Interviewer: What is the target?

Designer: An immunity MXAN-0049 domain-containing protein from Rhodobacterales, possibly just one domain of it.

Interviewer: And the site? Here are the sequences.

Target: MPTKLLRKGPGIKRAKLLDVNRWRGFLVCQTFKDIVEEFEPGVHQFFPMEYYDSKGEKKIGEGYWMIICQRLDTLHDTLCIPPRNERGFIDDFNEEYADRDKSLDRVVFSKEKAAGYHMWHDKFYPGANLFSNELAERLIGAGLTGLYAKKYKEA

Starting minibinder, 89 residues: MLEELMKRFFAADEDEADEIIDEIAKAGYTFEDVYAYLLDNNPEPVGEMEEIIFEYLKQVHREARKSGKPKYTPKKTYKEFKKEWLAKQ

Co-folded model of the target and the binder:
Amino acid sequence: MPTKLLRKGPGIKRAKLLDVNRWRGFLVCQTFKDIVEEFEPGVHQFFPMEYYDSKGEKKIGEGYWMIICQRLDTLHDTLCIPPRNERGFIDDFNEEYADRDKSLDRVVFSKEKAAGYHMWHDKFYPGANLFSNELAERLIGAGLTGLYAKKYKEA
Amino acid sequence: MLEELMKRFFAADEDEADEIIDEIAKAGYTFEDVYAYLLDNNPEPVGEMEEIIFEYLKQVHREARKSGKPKYTPKKTYKEFKKEWLAKQ
Repeated sequence: MPTKLLRKGPGIKRAKLLDVNRWRGFLVCQTFKDIVEEFEPGVHQFFPMEYYDSKGEKKIGEGYWMIICQRLDTLHDTLCIPPRNERGFIDDFNEEYADRDKSLDRVVFSKEKAAGYHMWHDKFYPGANLFSNELAERLIGAGLTGLYAKKYKEA
Repeated sequence: MLEELMKRFFAADEDEADEIIDEIAKAGYTFEDVYAYLLDNNPEPVGEMEEIIFEYLKQVHREARKSGKPKYTPKKTYKEFKKEWLAKQ
């Protein structure tokens, strides 16, 4: 893991340095780390990082590269639309179901399978850093920039 | 074998890496296959660049299913898809 990250990419050099970033991986501030460690101490990994401009000349900030060390199967077994296939994934190869903006209405997480966990990746639903409602409320309440939480259905 | 393709992908320069995504698609591997590999072999299995790869593979495999043909050649290369995707951001 590098300890120095370069700020690169289309439009990236114009963006403000946020408390939570997804430039290269999942980058979080100290406040984020402290709250997560309060909920799940010692579960996740945080590697100190210094952020530099695209040429590596000016330090523009610091934080942590976070690795979410908890992988769960928390999708509801039977309520997702379209239904989960034999491999456990939501079968969205039909164009009618391919719209990611509508996934919040169709994807259902299991309250029972997620109970007691606060931050994880799902084995069958890529593209989301998942939070318990309690942790999400604390992080949102801390006023962190770059944190955009969406609420999924649960049953 | 997906394992060999993914090892080549991580060792490749940017241009070769893009071409390897096309090899993965032409071999019939899905985004599910790639995601499962990443979960087993990469401490951060999904970042912004992986999202673009997954969306490309989803599009390819939707089109392949519609074609009804035993072998499908994608209409767009991954490099073309990626260029269009990034232009929308």

Designer: The site is mostly loops, mixing aromatic residues such as F89 and F93 with charged ones such as R87 and D91. Every structure and outcome here is computed, so it is plausible but untested.

Interviewer: The first trial makes the binder changes F54D and R65H. F54 rests on target P126, while R65 forms a salt bridge with D91 and lies against F93. Is the variant predicted to bind more strongly?

Designer: No, more weakly, with no reliable pose. Aspartate suits a proline ring poorly, and histidine is short and mostly neutral, so either could be responsible.

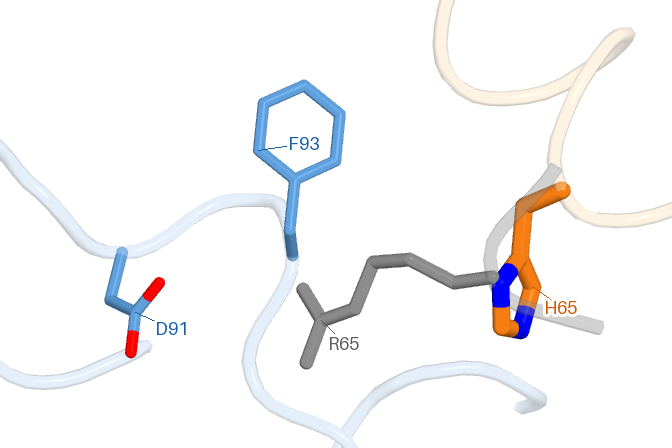
R65H beside target D91 and F93, with the old side chain gray, the new one orange and target residues blue. These views use one predicted model apiece and draw its polar contacts as dashes; the discussion ignores those that don't recur across predictions.

Interviewer: Would Y35F with E48Q mature the predicted affinity? Y35 contacts target F89 and P126 and hydrogen-bonds to the D122 backbone. E48 grazes R22.

Designer: No, they erode it, and the placement becomes uncertain. Phenylalanine keeps the ring but has no hydrogen-bond donor, which may matter, though E48 loses its charge at the same time.

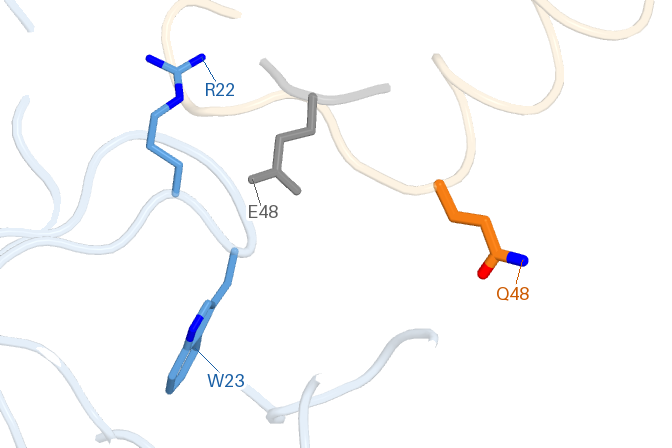
E48Q near target R22 and W23, overlaid on the parent's pose.

Interviewer: In the binder's loop, E44 leans on target W65, and V46 touches G127 while its backbone bonds to R22. Would you expect E44D and V46P to loosen the hold?

Designer: Yes, the predicted hold loosens, without a dependable pose. Aspartate has less reach, and proline restricts the backbone and removes its NH, so the loop may fit less well.

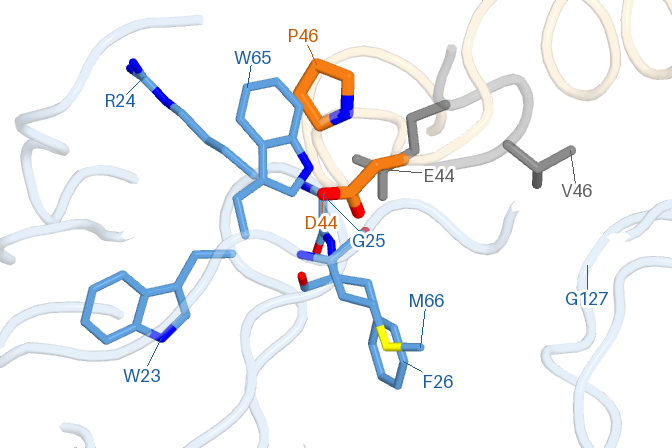
E44D and V46P near target W65 and G127, overlaid on the parent's pose.

Interviewer: K58G and R65W replace the binder's salt-bridge partners for target D92 and D91. Is that a stronger binder in the model?

Designer: No, a weaker one that cannot be placed with confidence. Both positive charges facing the aspartates disappear, and glycine may also destabilize helix 4.

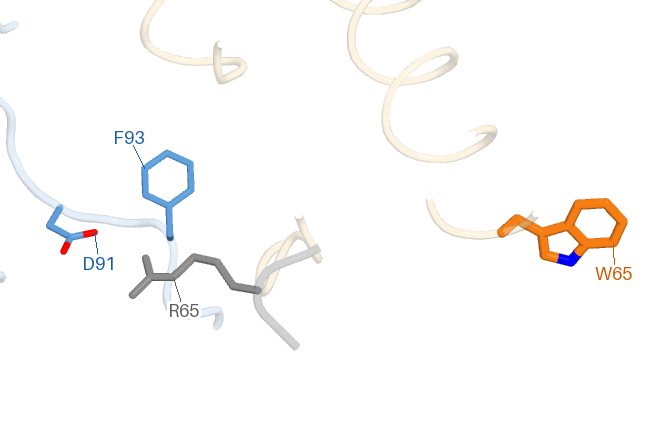
R65W by target D91 and F93, overlaid on the parent's pose.

Interviewer: Are V46S and H61T affinity-maturing? V46 is the loop's contact with target R22 and G127, and H61 sits against F93.

Designer: No, computed affinity falls and the pose is unresolved. Both new side chains are small and polar, and probably offer less packing surface.

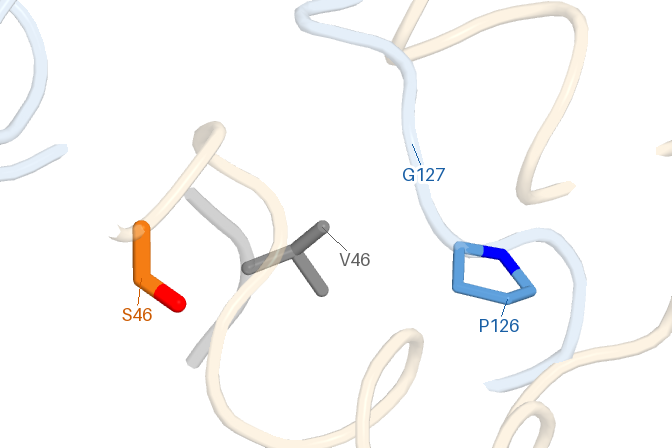
V46S near target P126 and G127, overlaid on the parent's pose.

Interviewer: E32 hydrogen-bonds to target N85, pairs with R87 and touches F89. R62 lies along F93 and E95. Should E32D with R62W loosen the grip?

Designer: Yes, the modelled grip loosens, and no clear arrangement emerges. Aspartate may fall short of glutamate's partners, while tryptophan puts bulk in place of a positive charge near E95.

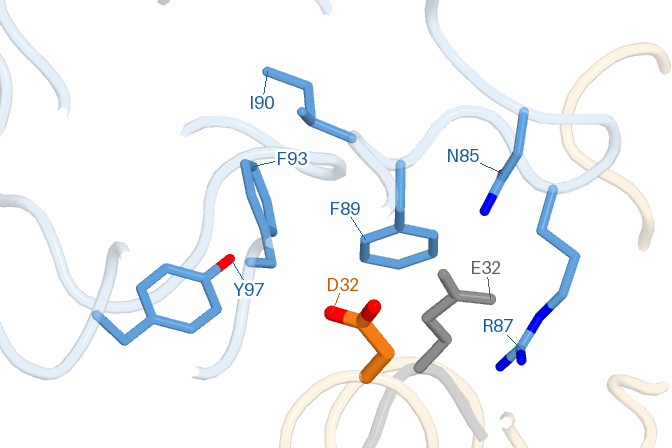
E32D with target N85, R87 and F89.

Interviewer: What about P43K and P45N? Binder P43 only brushes target I67 and R71, and P45 brushes H121. Is stronger binding predicted?

Designer: No, weaker, with a doubtful pose. Such faint contacts don't explain it, but the prolines may hold the loop in shape.

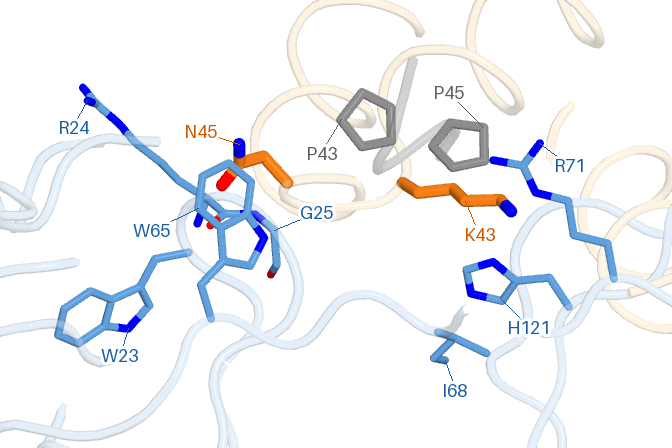
P45N and P43K near target I68, R71 and H121, overlaid on the parent's pose.

Interviewer: Now P45N, at that light H121 contact, comes with L39K. L39 packs against target R71 and bonds to it through the backbone. Does affinity mature?

Designer: No, it is predicted to erode, again with no settled pose. Lysine could repel R71, although the missing proline may contribute too.

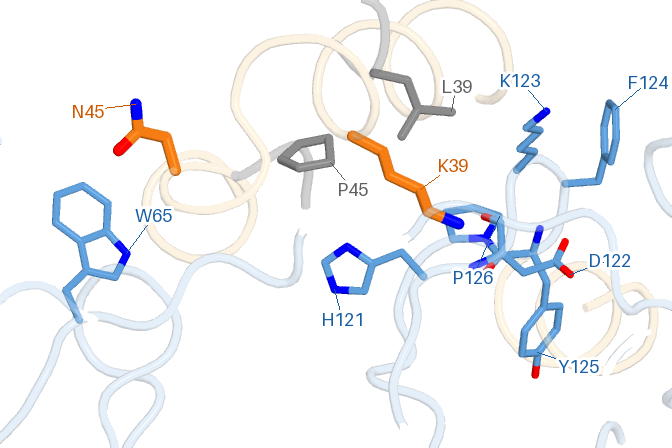
P45N and L39K near target H121 and K123, overlaid on the parent's pose.

Interviewer: Would E32D with E48L loosen the hold? E32 engages target N85, R87 and F89, whereas E48 hardly reaches R22.

Designer: Yes, in the prediction it loosens, and the docking is unclear. A shortened acid at 32 is again suspect, but leucine also removes a negative charge near R22.

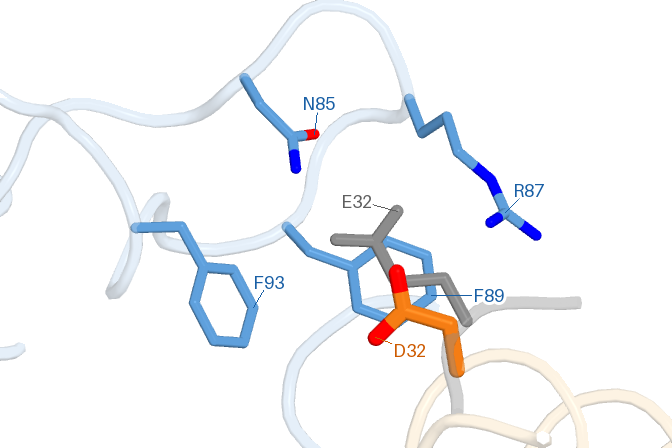
E32D beside target N85, R87, F89 and F93.

Interviewer: E32T and K66E change the binder residues paired with target R87 and E95. Is the variant expected to be stronger?

Designer: No, weaker, and it lacks a trustworthy pose. Threonine cannot form the salt bridge to R87, and E66 would face a like charge, so both are plausible causes.

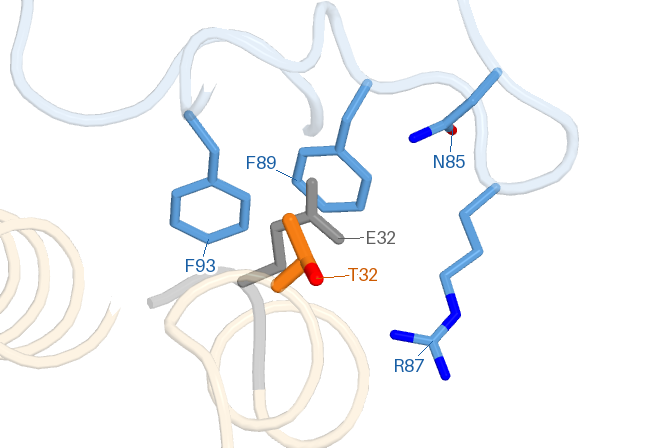
E32T beside target N85, R87 and F89.

Interviewer: A36 has no steady target contact, and E48 just skims R22. Would A36W with E48D count as affinity-maturing?

Designer: Yes, predicted affinity rises greatly, and this becomes the parent sequence. W36 packs against target R87, F89, K123 and F124 and hydrogen-bonds to the K123 backbone, while D48 has no lasting contact. The pose shifts, and binder T30 bonds to R87, Y35 reaches Y125 and D40 pairs with R71. The large ring probably fills space that alanine leaves empty, though the two changes aren't tested separately.

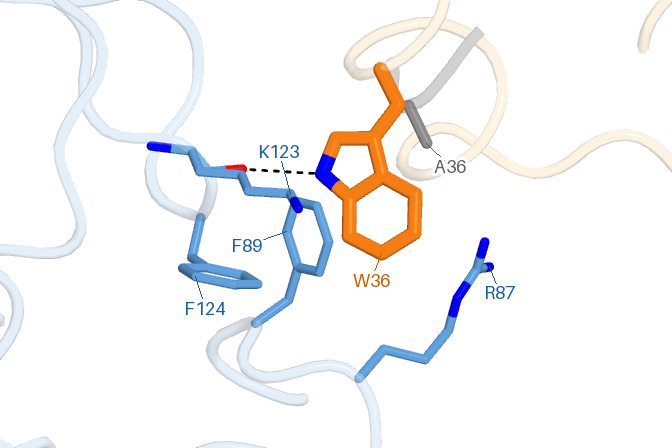
A36W among target R87, F89, K123 and F124.

Interviewer: In this parent, Y35 touches target F89, K123, Y125 and P126 and bonds to the D122 backbone. R65 still meets D91 and F93. Would Y35W with R65K loosen the hold?

Designer: No, the predicted hold is about the same, so the parent stays. W35 contacts F89, P126 and G127 and bonds to the backbones of both D122 and K123. K65 gives up arginine's contacts and only grazes D92. A gain and a loss may be cancelling.

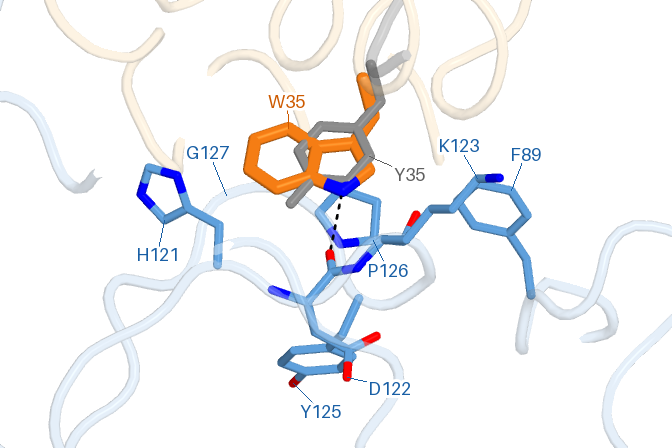
Y35W with target F89, D122, K123 and P126.

Interviewer: Neither P45 nor E51 touches the target consistently in the parent. Is the P45S, E51D variant modelled as stronger?

Designer: No, far weaker, with no credible pose. Direct contacts don't account for that. Serine may make the loop too flexible, and aspartate favors a helix less than glutamate does.

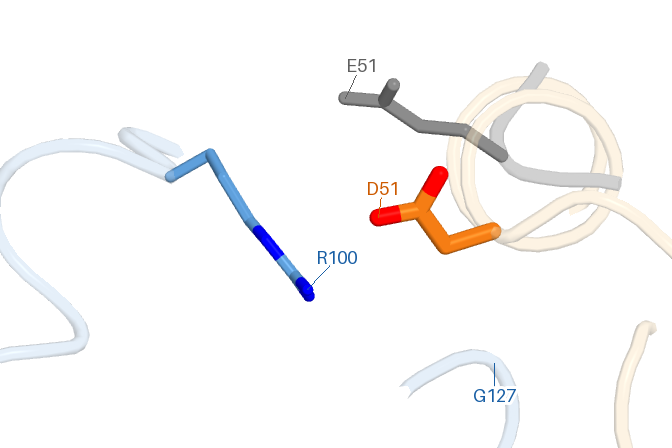
E51D with target R100 and G127.

Interviewer: Do G47S and R65E mature affinity? Binder G47 lightly touches target R22, and R65 keeps its contacts with D91 and F93.

Designer: No, expected affinity drops sharply and the binder finds no definite position. Glutamate would repel D91, and serine may disfavor a loop conformation that glycine allows.

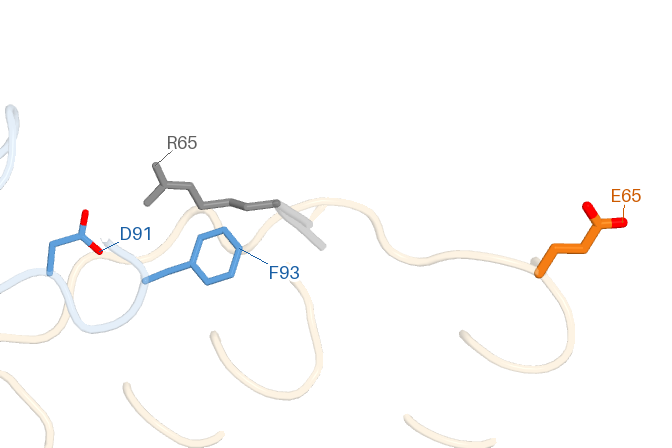
R65E near target D91 and F93, overlaid on the parent's pose.

Interviewer: Here Y35W comes with E44Q. Y35 lies against target F89, K123, Y125 and P126 and bonds to D122, while E44 rests on G25. Would you expect a looser hold?

Designer: No, a tighter one is predicted, and this is the new parent sequence. W35 packs against F89, H121 and P126 and bonds to the D122 and K123 backbones. Q44 touches both G25 and W65. Binder P43 gains a backbone bond with I68, and P45 settles against F26 and M66. The T30 and W36 contacts with R87 go, as does F31's with F89. The extra backbone bond and a better-seated loop probably outweigh those losses, but neither change earns the credit alone.

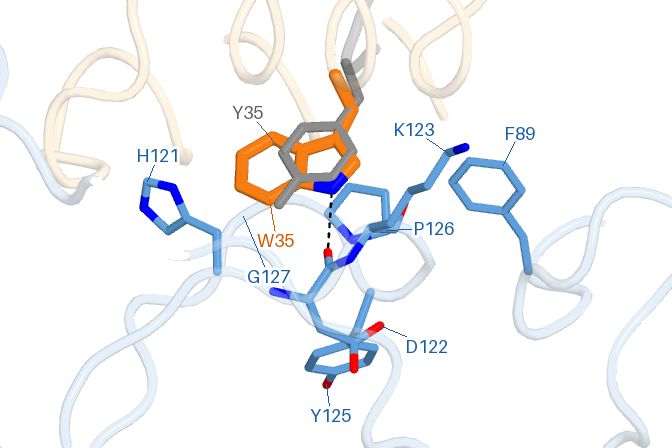
Y35W with target F89, H121, D122, K123 and P126.

Interviewer: Are E14P and E32A predicted to strengthen binding? E14 barely meets target P10 and W23, while E32 engages N85, R87 and F89.

Designer: No, they weaken it greatly. P14 brushes R24, and A32 keeps only F89. Some packing is gained nearby, but the P43 bond to I68 and Q44's packing vanish. Losing E32's polar contacts is a likely cost, consistent with the other replacements there, and proline may also distort helix 2.

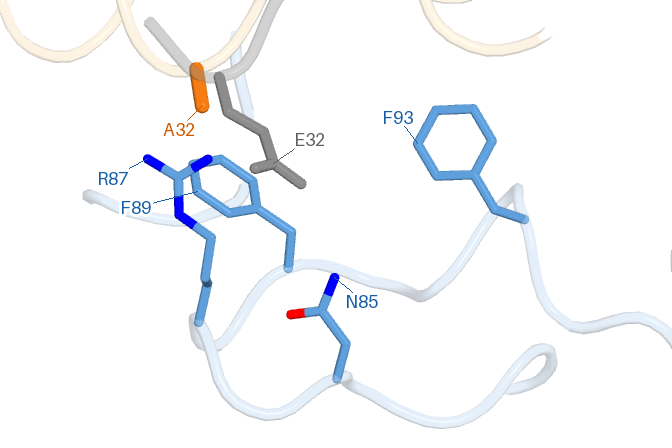
E32A beside target N85, R87 and F89.

Interviewer: V46 now touches target G127 and bonds through its backbone to N129. M49 packs against W23 and R24, with a backbone bond to W23. Would V46P and M49D mature affinity?

Designer: No, computed affinity falls a long way. Neither new residue keeps a steady contact. W36 regains R87, but P43 loses I67 and I68, and P45 leaves F26. Proline probably misshapes the loop, and aspartate is a poor substitute for methionine against a tryptophan.

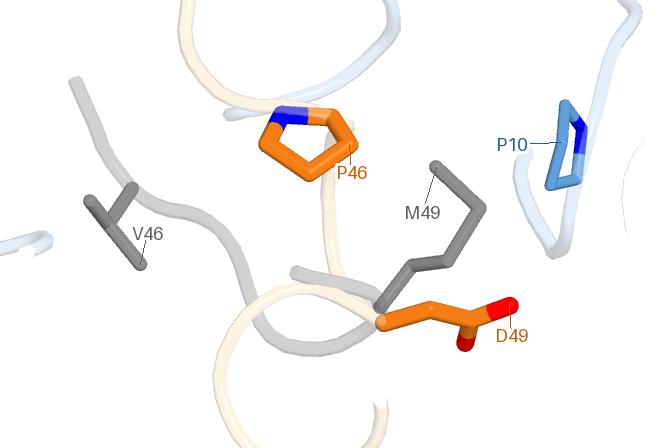
V46P and M49D with target P10, the old binder overlaid on the new pose.

Interviewer: L39 packs against target R71, H121 and K123, with a backbone bond to R71. E50 lies on R24 and bonds to the G25 backbone. Would L39T with E50I loosen the hold?

Designer: Yes, the predicted hold is much looser. T39 still bonds to R71 and touches H121 but loses K123, and I50 merely grazes G127. W35 and W36 add contacts, yet the E32 bond to N85, the P43 bond to I68 and Q44's contact with G25 disappear. Threonine likely fills less space, and isoleucine's side chain cannot hydrogen-bond.

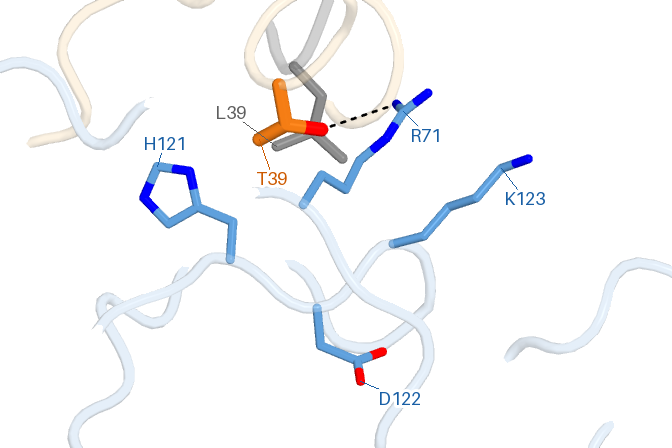
L39T among target R71, H121, D122 and K123.

Interviewer: Which design comes out best overall?

Designer: The one carrying Y35W, A36W, E44Q and E48D. It is predicted to bind far better than the start, with a confidently modelled interface in which D48 now forms a salt bridge with target R22.

Its sequence is: MLEELMKRFFAADEDEADEIIDEIAKAGYTFEDVWWYLLDNNPQPVGDMEEIIFEYLKQVHREARKSGKPKYTPKKTYKEFKKEWLAKQ

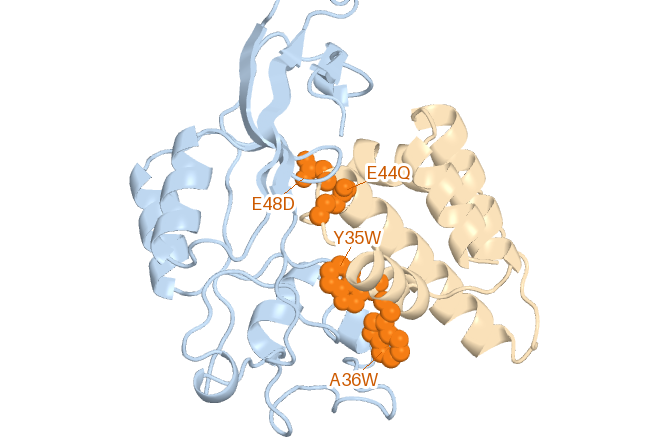
The final complex, with the target pale blue, the binder pale orange and side chains that differ from the start as orange spheres.

Interviewer: So what does this target want from a binder?

Designer: On binder helix 3, the predictions favor large aromatic side chains at 35 and 36 that can pack against target F89 and donate hydrogen bonds to the backbone at D122 and K123. Around them, they favor glutamate at 32 for N85 and R87, acids at 33 and 40 for R87 and R71, and leucine at 39.

In the loop, they favor prolines at 43 and 45, with Q44, V46 and G47. Next come D48, a hydrophobic M49 and E50, which follow target R22 through G25. Further along helix 4, H61, R62 and R65 cover F93, while the positive charges at 65 and 66 meet D91 and E95.

The things to avoid appear to be shortening E32, putting acids opposite acids, removing the loop's prolines or adding one at 46, and swapping hydrophobic contacts for small polar residues. Since the changes all come in pairs, each single-position preference remains an inference.